The binder covered a largely helical surface near the C-terminal end of its target, a sequence from the RNA polymerase subunit sigma-24 of Lewinellaceae. On this surface, aromatic and aliphatic side chains lay among charged and polar ones, beside a short loop with accessible backbone groups.

Target sequence: MLDDETLMRAVQAGQADRLAELFRRYRQPVFTFLVRRLHGNRATAEDILQDTFERVLRYRASFKPEQSFKVWVFTIARNSLNDHCKRAGKLPISEEVVINDLPLITSSAQKDWEKREELEQGQAALATLNPAYREVLDLAWKRKLKYREIATILGTTEGNVKVKMHRACQQLQKNYQKIAR

The starting design was a minibinder of 63 residues: MPEFDIDVSGMSKEELKEYLFRKLFRSYNEYDEAYKAGEDDGDILQELMDKYEDFLSFYLSLM

Folding the sequences together gives this model.
Amino acid sequence: MLDDETLMRAVQAGQADRLAELFRRYRQPVFTFLVRRLHGNRATAEDILQDTFERVLRYRASFKPEQSFKVWVFTIARNSLNDHCKRAGKLPISEEVVINDLPLITSSAQKDWEKREELEQGQAALATLNPAYREVLDLAWKRKLKYREIATILGTTEGNVKVKMHRACQQLQKNYQKIAR
Amino acid sequence: MPEFDIDVSGMSKEELKEYLFRKLFRSYNEYDEAYKAGEDDGDILQELMDKYEDFLSFYLSLM
Repeated sequence: MLDDETLMRAVQAGQADRLAELFRRYRQPVFTFLVRRLHGNRATAEDILQDTFERVLRYRASFKPEQSFKVWVFTIARNSLNDHCKRAGKLPISEEVVINDLPLITSSAQKDWEKREELEQGQAALATLNPAYREVLDLAWKRKLKYREIATILGTTEGNVKVKMHRACQQLQKNYQKIAR
Repeated sequence: MPEFDIDVSGMSKEELKEYLFRKLFRSYNEYDEAYKAGEDDGDILQELMDKYEDFLSFYLSLM
């Protein structure tokens, strides 16, 4: 299996069929990144995903040998999302709160309700974070990106990423302490 | 999988949950202390955060 950068160099050299492999690798991760920021709007996320890979092909000559393709494609995806949100008159970061509506179940289902409530509270602790905090945690934990790479994607400094990561982790730990008590 | 400092294979679910909450708190404090002490190496801070994430992911997987 060729690494992403080798595939992208082949695309630059005119082997456009290699872009299909990069698309297969990044379609789902990029779609997940986009749809979370679009409040679950899958149709818009698909449009922006398609625009992202059209931009990858269009601007392929600007990809440099020392760059990570992962960082580059997520940077393009975020820029495509931002451009879409500007045309729609909306901010690119979602402030929508994930609402967990869990019915109260009594009697013999009490133990199952308590188990489901713990799981939903754990997931809600992540989902109720400030969207910018959740964004940096997703990039660091789900995408395994280094702080300097996250800074590139977000168009900010590594120092700002360090601060935001600390604030995100601090809030997350506070949320889990509430669940324990 | 996080690294456990004790043998967890005989623990009940409730014992494991209590142990994991304590490990979450300890791993967070380790990260927070390094950050407050001025650790400027992003790789070191990120390694400490990854330890916290390992315990959190394991805890959530038990639900």

Two binder helices formed most of the interface. Helix 1 ran along the target from H166 to A180, while helix 2 reached W141, the loop at L145 and K146, and Y176. Below, residues numbered up to 63 belong to the binder and those above 100 to the target. Each variant was made from the best design so far, called the incumbent, and compared with it. All structures and outcomes were computed predictions, and none was tested by experiment.

## Design 1: F21K

The first substitution put lysine in place of F21, a helix 1 residue that rested against the target's A180. On a first assessment, F21K seemed to help predicted binding, and the variant became the incumbent.

K21 kept the contact with A180, and elsewhere the binder's K13 no longer lay close to the like-charged K115. Relief of that repulsion may have contributed, and a flexible, charged side chain probably suited the end of the target chain better than a hydrophobic one.

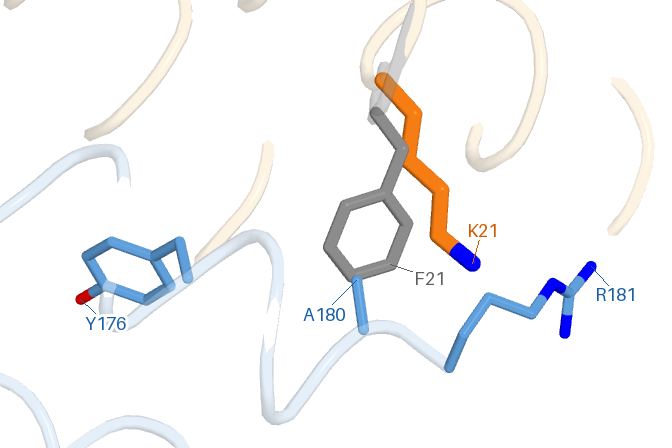
F21K is shown with the old side chain in gray, the new one in orange, and target residues Y176, A180 and R181 in blue. Only one of the repeated predictions is pictured each time, with dashes for its possible hydrogen bonds; the discussion ignores those that don't recur across predictions.

## Design 2: D50V and Y52N

Two helix 2 residues changed together. D50 had only grazed W141, whereas Y52 had packed against that tryptophan and hydrogen-bonded to Q173. With this pair included, the binder was predicted to fall far short of the incumbent, and neither substitution was kept.

The variant could not be placed reliably on the target. Loss of the large tyrosine side chain was a plausible cause, since asparagine is much shorter, but its effect could not be separated from that of D50V.

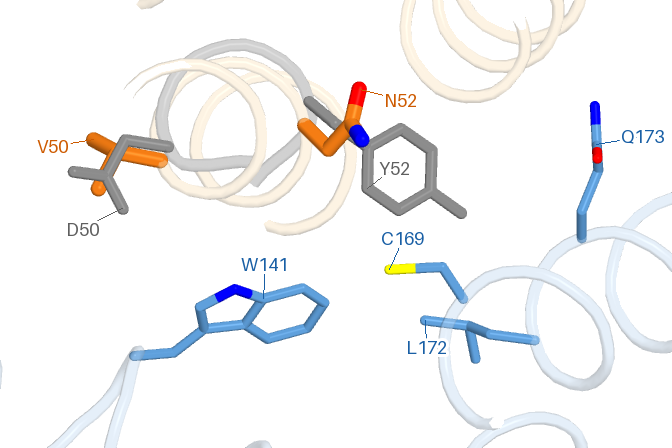
Y52N and D50V are shown with target residues W141, C169, L172 and Q173.

## Design 3: Y35N

Asparagine next replaced Y35, which lay on helix 1 against the target's H166. Under Y35N, modelled binding was worse, so the tyrosine stayed.

N35 still touched H166. A small amide offers a histidine ring less surface than an aromatic side chain does, so the contact probably survived in a poorer form.

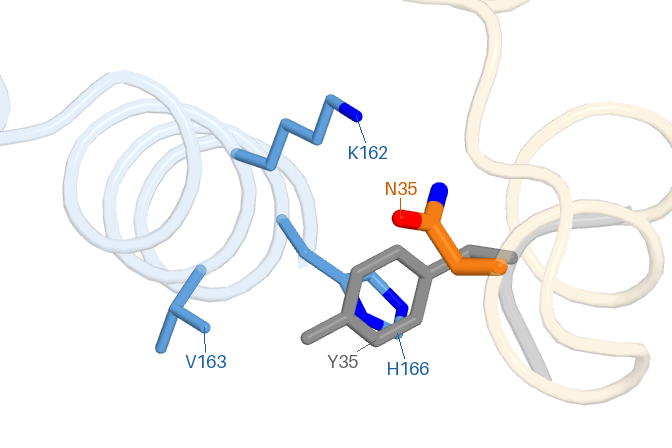
Y35N appears beside target residues K162, V163 and H166.

## Design 4: L60K

Near the end of helix 2, L60 leaned on the target's Y176 and was changed to lysine. The substitution was predicted to be roughly neutral for binding and was not adopted.

K60 only brushed L126 and Y176, but the binder's Y59 now packed against Y176, and Y52 against Q173. These gains may have offset the loss of the leucine contact.

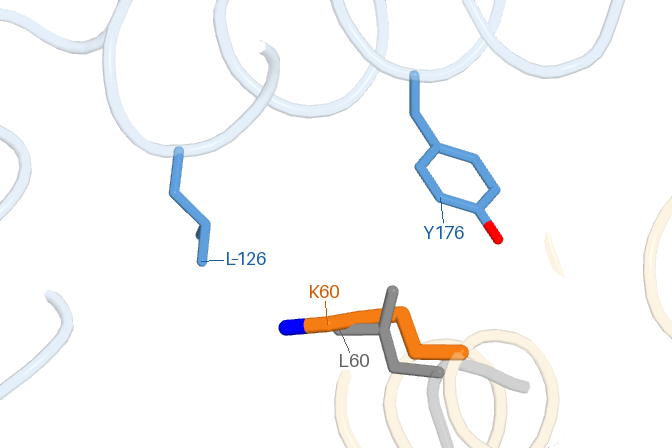
L60K is drawn with target residues L126 and Y176.

## Design 5: M63L

The binder's last residue, M63, lay beyond helix 2 against E118 and was replaced by leucine. In the model, M63L seemed to make little difference to binding, and the incumbent stood.

L63 held no consistent contact with the target. Chain ends are often mobile, which may explain why the contact with E118 was worth so little.

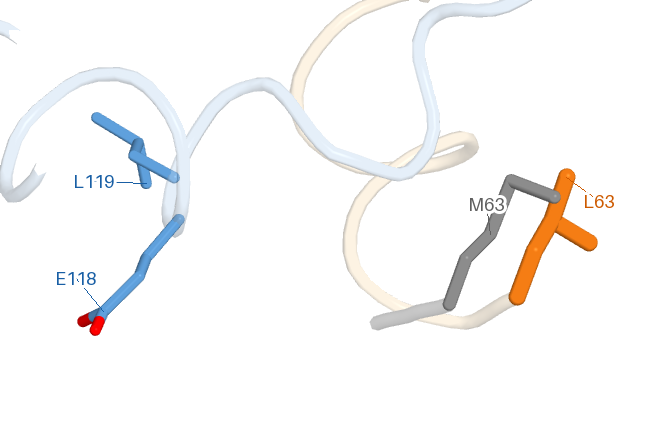
M63L is shown near target residues E118 and L119.

## Design 6: D40Y and L45Y

Tyrosines replaced D40, in the loop between the helices, and L45, on helix 2. The backbone of D40 had hydrogen-bonded to K162, while L45 had lightly touched Y147 and K162. As long as it carried both substitutions, the binder was expected to trail the incumbent by a wide margin. Both were discarded.

No dependable bound arrangement emerged. The bulky rings may have crowded the space around K162, and a negative charge near that lysine was also lost, but neither substitution could be blamed individually.

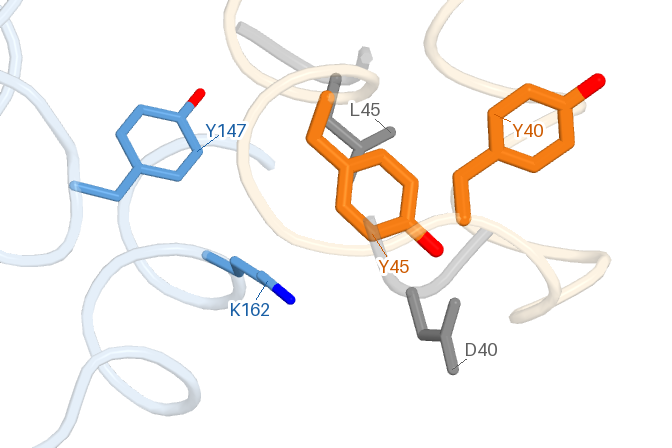
L45Y and D40Y appear with target residues Y147 and K162.

## Design 7: L24S and Y31S

Serine replaced two helix 1 residues. L24 had made glancing contact with Q173, and Y31 had packed against H166 and C169 while hydrogen-bonding to the H166 backbone. Under these substitutions, computed binding was far worse, and the incumbent was retained.

The model gave no trustworthy position for this binder. Serine supplies little packing surface and favors helices less than leucine does, so the pair may have weakened the interface, the helix itself, or both.

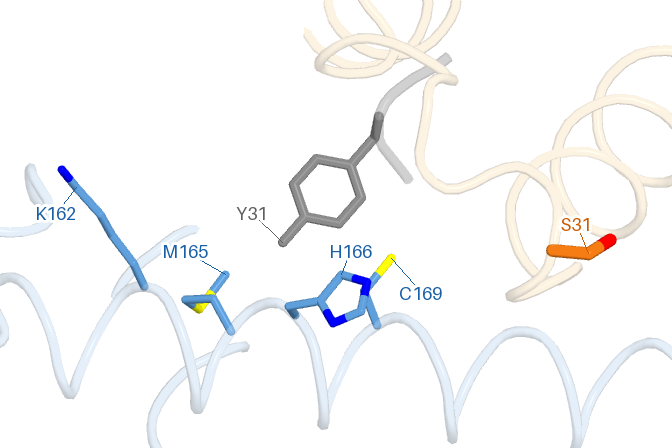
Y31S is shown with target residues K162, M165, H166 and C169, with the variant laid onto the earlier design's pose.

## Design 8: L60V

L60, still resting on Y176 in the incumbent, was this time shortened to valine. L60V was about neutral for predicted binding and was not carried forward.

V60 packed against both L126 and Y176. Since leucine, lysine and valine all fared similarly, this position probably contributed little that depended on a particular side chain.

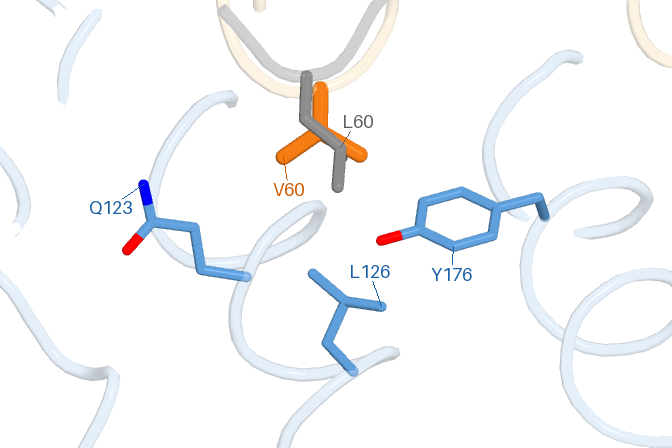
L60V is shown with target residues Q123, L126 and Y176, with the old binder laid onto the new pose.

## Design 9: Y31F

This substitution removed only the hydroxyl of Y31, the residue that lay against H166 and C169 and bonded to the H166 backbone. Y31F appeared to leave modelled binding much as it was, and tyrosine was kept.

F31 lost the hydrogen bond but preserved the packing, which suggested that the hydroxyl was dispensable. A polar group must give up water to bond across an interface, so its net contribution can be small.

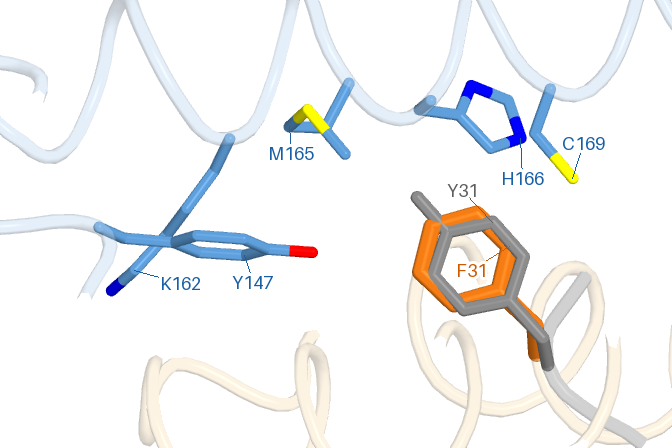
Y31F is drawn among target residues Y147, K162, M165, H166 and C169.

## Design 10: Y52T

Y52, which met W141 and hydrogen-bonded to Q173, was now changed on its own, to threonine. With Y52T present, the binder was predicted to underperform the incumbent severely, and the variant was set aside.

Its placement on the target was too uncertain for contacts to be assigned. This single substitution isolated the importance of position 52: a short, branched side chain probably could neither fill the space left by the ring nor reach Q173.

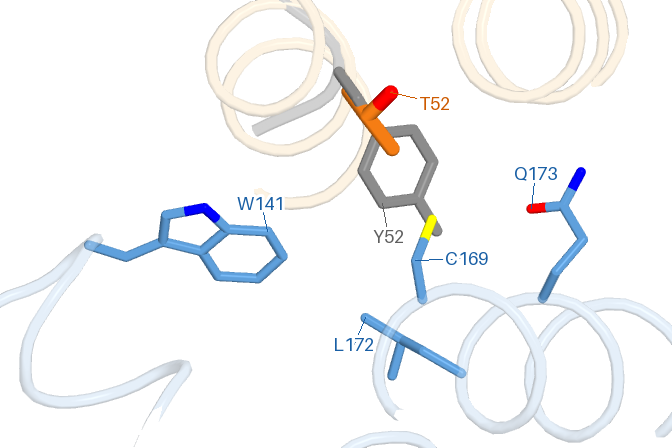
Y52T appears with target residues W141, C169, L172 and Q173.

## Design 11: L24I

On helix 1, L24 only skimmed Q173 and was exchanged for its isomer, isoleucine. Under L24I, predicted binding was far better. The new incumbent carried both F21K and L24I.

I24 packed against Y176, and the binder's Y59 took over from L60 on that same target ring. M49 also gained packing with Y147, and Y52 with Q173. Moving the side chain's branch point apparently let both helices settle more snugly, so the benefit may have extended well beyond position 24.

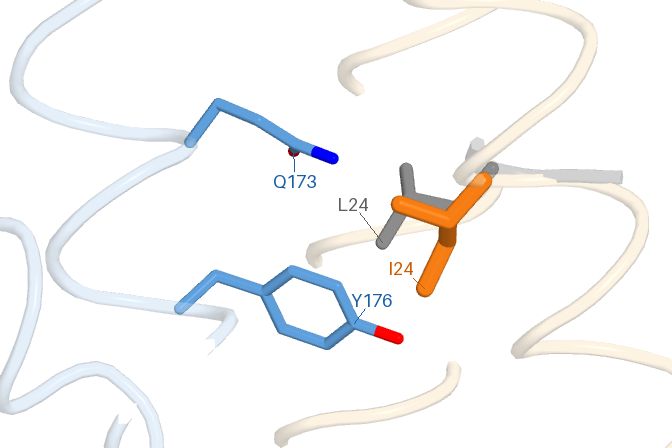
L24I is shown beside target residues Q173 and Y176.

## Design 12: K21M

In the incumbent, K21 hydrogen-bonded to the backbone of A180. It was replaced by methionine, which is similarly long but uncharged. K21M was strongly unfavorable for computed binding, so lysine remained.

M21 made only faint contact with Y176 and A180, and the hydrogen bond was gone. Both phenylalanine and methionine had now fared worse than lysine, suggesting that this site rewarded a charged hydrogen-bond donor over hydrophobic bulk.

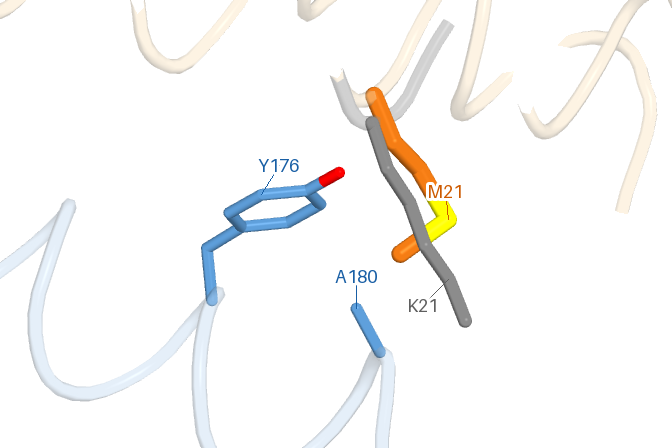
K21M is drawn with target residues Y176 and A180.

## Design 13: Q46L and L56I

Both substitutions fell on helix 2. Q46 had hydrogen-bonded to the backbone of L145 and Y147 and lain against K146 and Y147, while L56 had contacted L172 and Y176. Together they seemed neutral for predicted binding, and neither was adopted.

L46 kept the packing without the hydrogen bonds, and I56 kept the leucine's partners. Y52 gained contact with C169 and a bond to the Q173 backbone. Losses and gains may have cancelled, although neither substitution was examined alone.

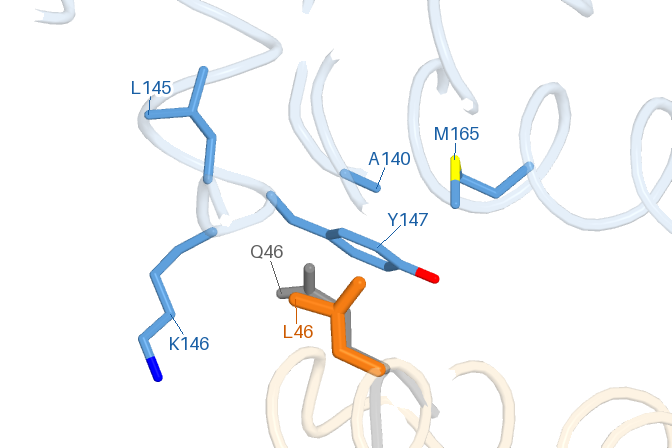
Q46L appears with target residues A140, L145, K146, Y147 and M165.

## Design 14: G42S and E53M

G42, early in helix 2, had scarcely reached Y147, and E53 had rested on W141. With serine and methionine in their respective places, the binder was expected to outbind the incumbent. Both substitutions were carried forward.

S42 packed against Y147 and E158 and hydrogen-bonded to E158. M53 lay against L137, W141 and L172, a hydrophobic patch that probably suited methionine better than glutamate. Elsewhere, D54 gained a hydrogen bond to W141 and Y52 engaged C169 and the Q173 backbone, while the losses included a salt bridge from D40 to K162. The credit belonged to the pair jointly.

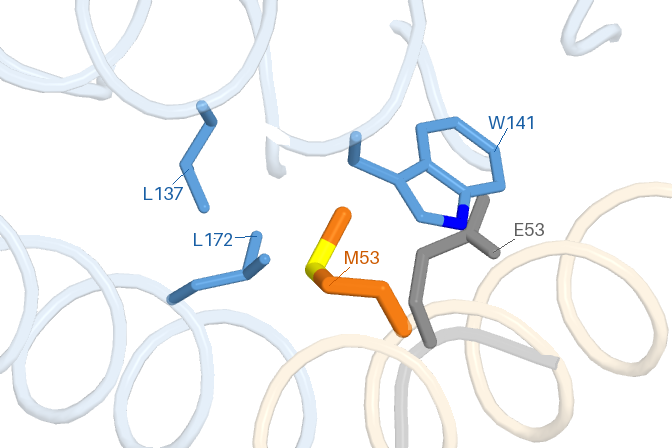
E53M is shown with target residues L137, W141 and L172.

## Design 15: L45F and Y52M

Phenylalanine replaced L45, which lay against K162, and methionine replaced Y52, which contacted C169 and hydrogen-bonded to the side chain and backbone of Q173. Under this pair, modelled binding was far worse, and the incumbent held.

F45 packed against Y147 and K162, while M52 kept C169 but lost Q173. The bonds from Y31 to the H166 backbone and from Q46 to the Y147 backbone also disappeared, though other contacts formed. Losing tyrosine was a likely cause, given Y52T, but the larger F45 may also have shifted the interface.

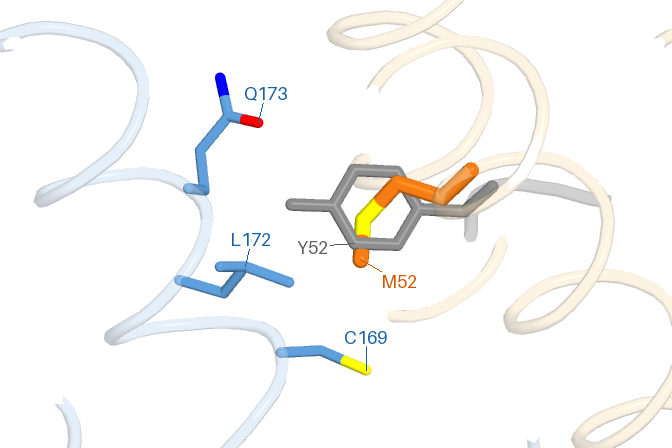
Y52M is drawn beside target residues C169, L172 and Q173.

## Design 16: S42M

S42, which touched Y147 and hydrogen-bonded to E158, was lengthened to methionine. S42M was predicted to be essentially neutral for binding, and serine was retained.

M42 lost the hydrogen bond but packed against Y147, E158 and K162. The backbone of E39 replaced that of D40 as the partner of K162, and Y35 lost contact with V163. Broader packing at position 42 may have balanced the losses.

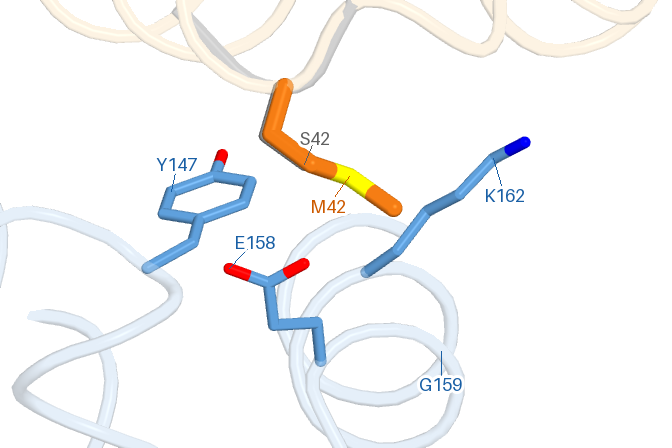
S42M appears with target residues Y147, E158, G159 and K162.

## What the target wanted from a binder

Design 14 was the best overall, combining F21K, L24I, G42S and E53M, and it was predicted to bind far better than the starting design.

Its sequence was: MPEFDIDVSGMSKEELKEYLKRKIFRSYNEYDEAYKAGEDDSDILQELMDKYMDFLSFYLSLM

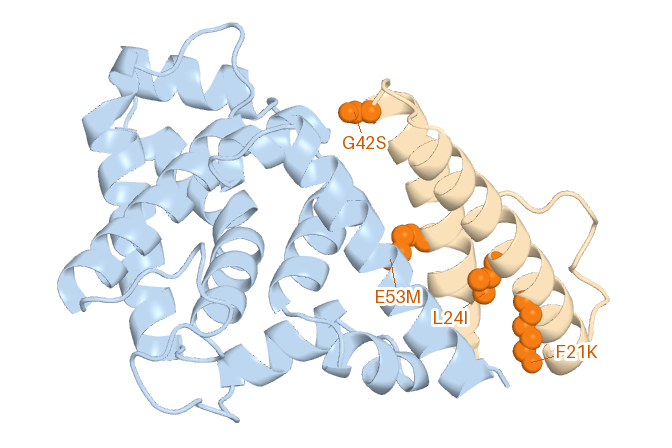
The final complex is shown with the target in pale blue, the binder in pale orange, and the side chains that differ from the start as orange spheres.

On helix 1, the predictions favored lysine at position 21 by the A180 backbone, isoleucine at 24 against Y176, and aromatic rings at 31 and 35 around H166. On helix 2, they favored tyrosine at 52, reaching C169 and Q173. They also favored, as a pair, serine at 42 beside E158 and methionine at 53 on the patch formed by L137, W141 and L172.

Positions 60 and 63 tolerated the alternatives tried, as did 46 and 56 when changed together. Position 42 also accepted methionine, and 31 did not need its hydroxyl. The predictions argued against hydrophobic replacements for K21, smaller side chains at 35 or 52, paired serines at 24 and 31, and paired tyrosines at 40 and 45 near the target's K162.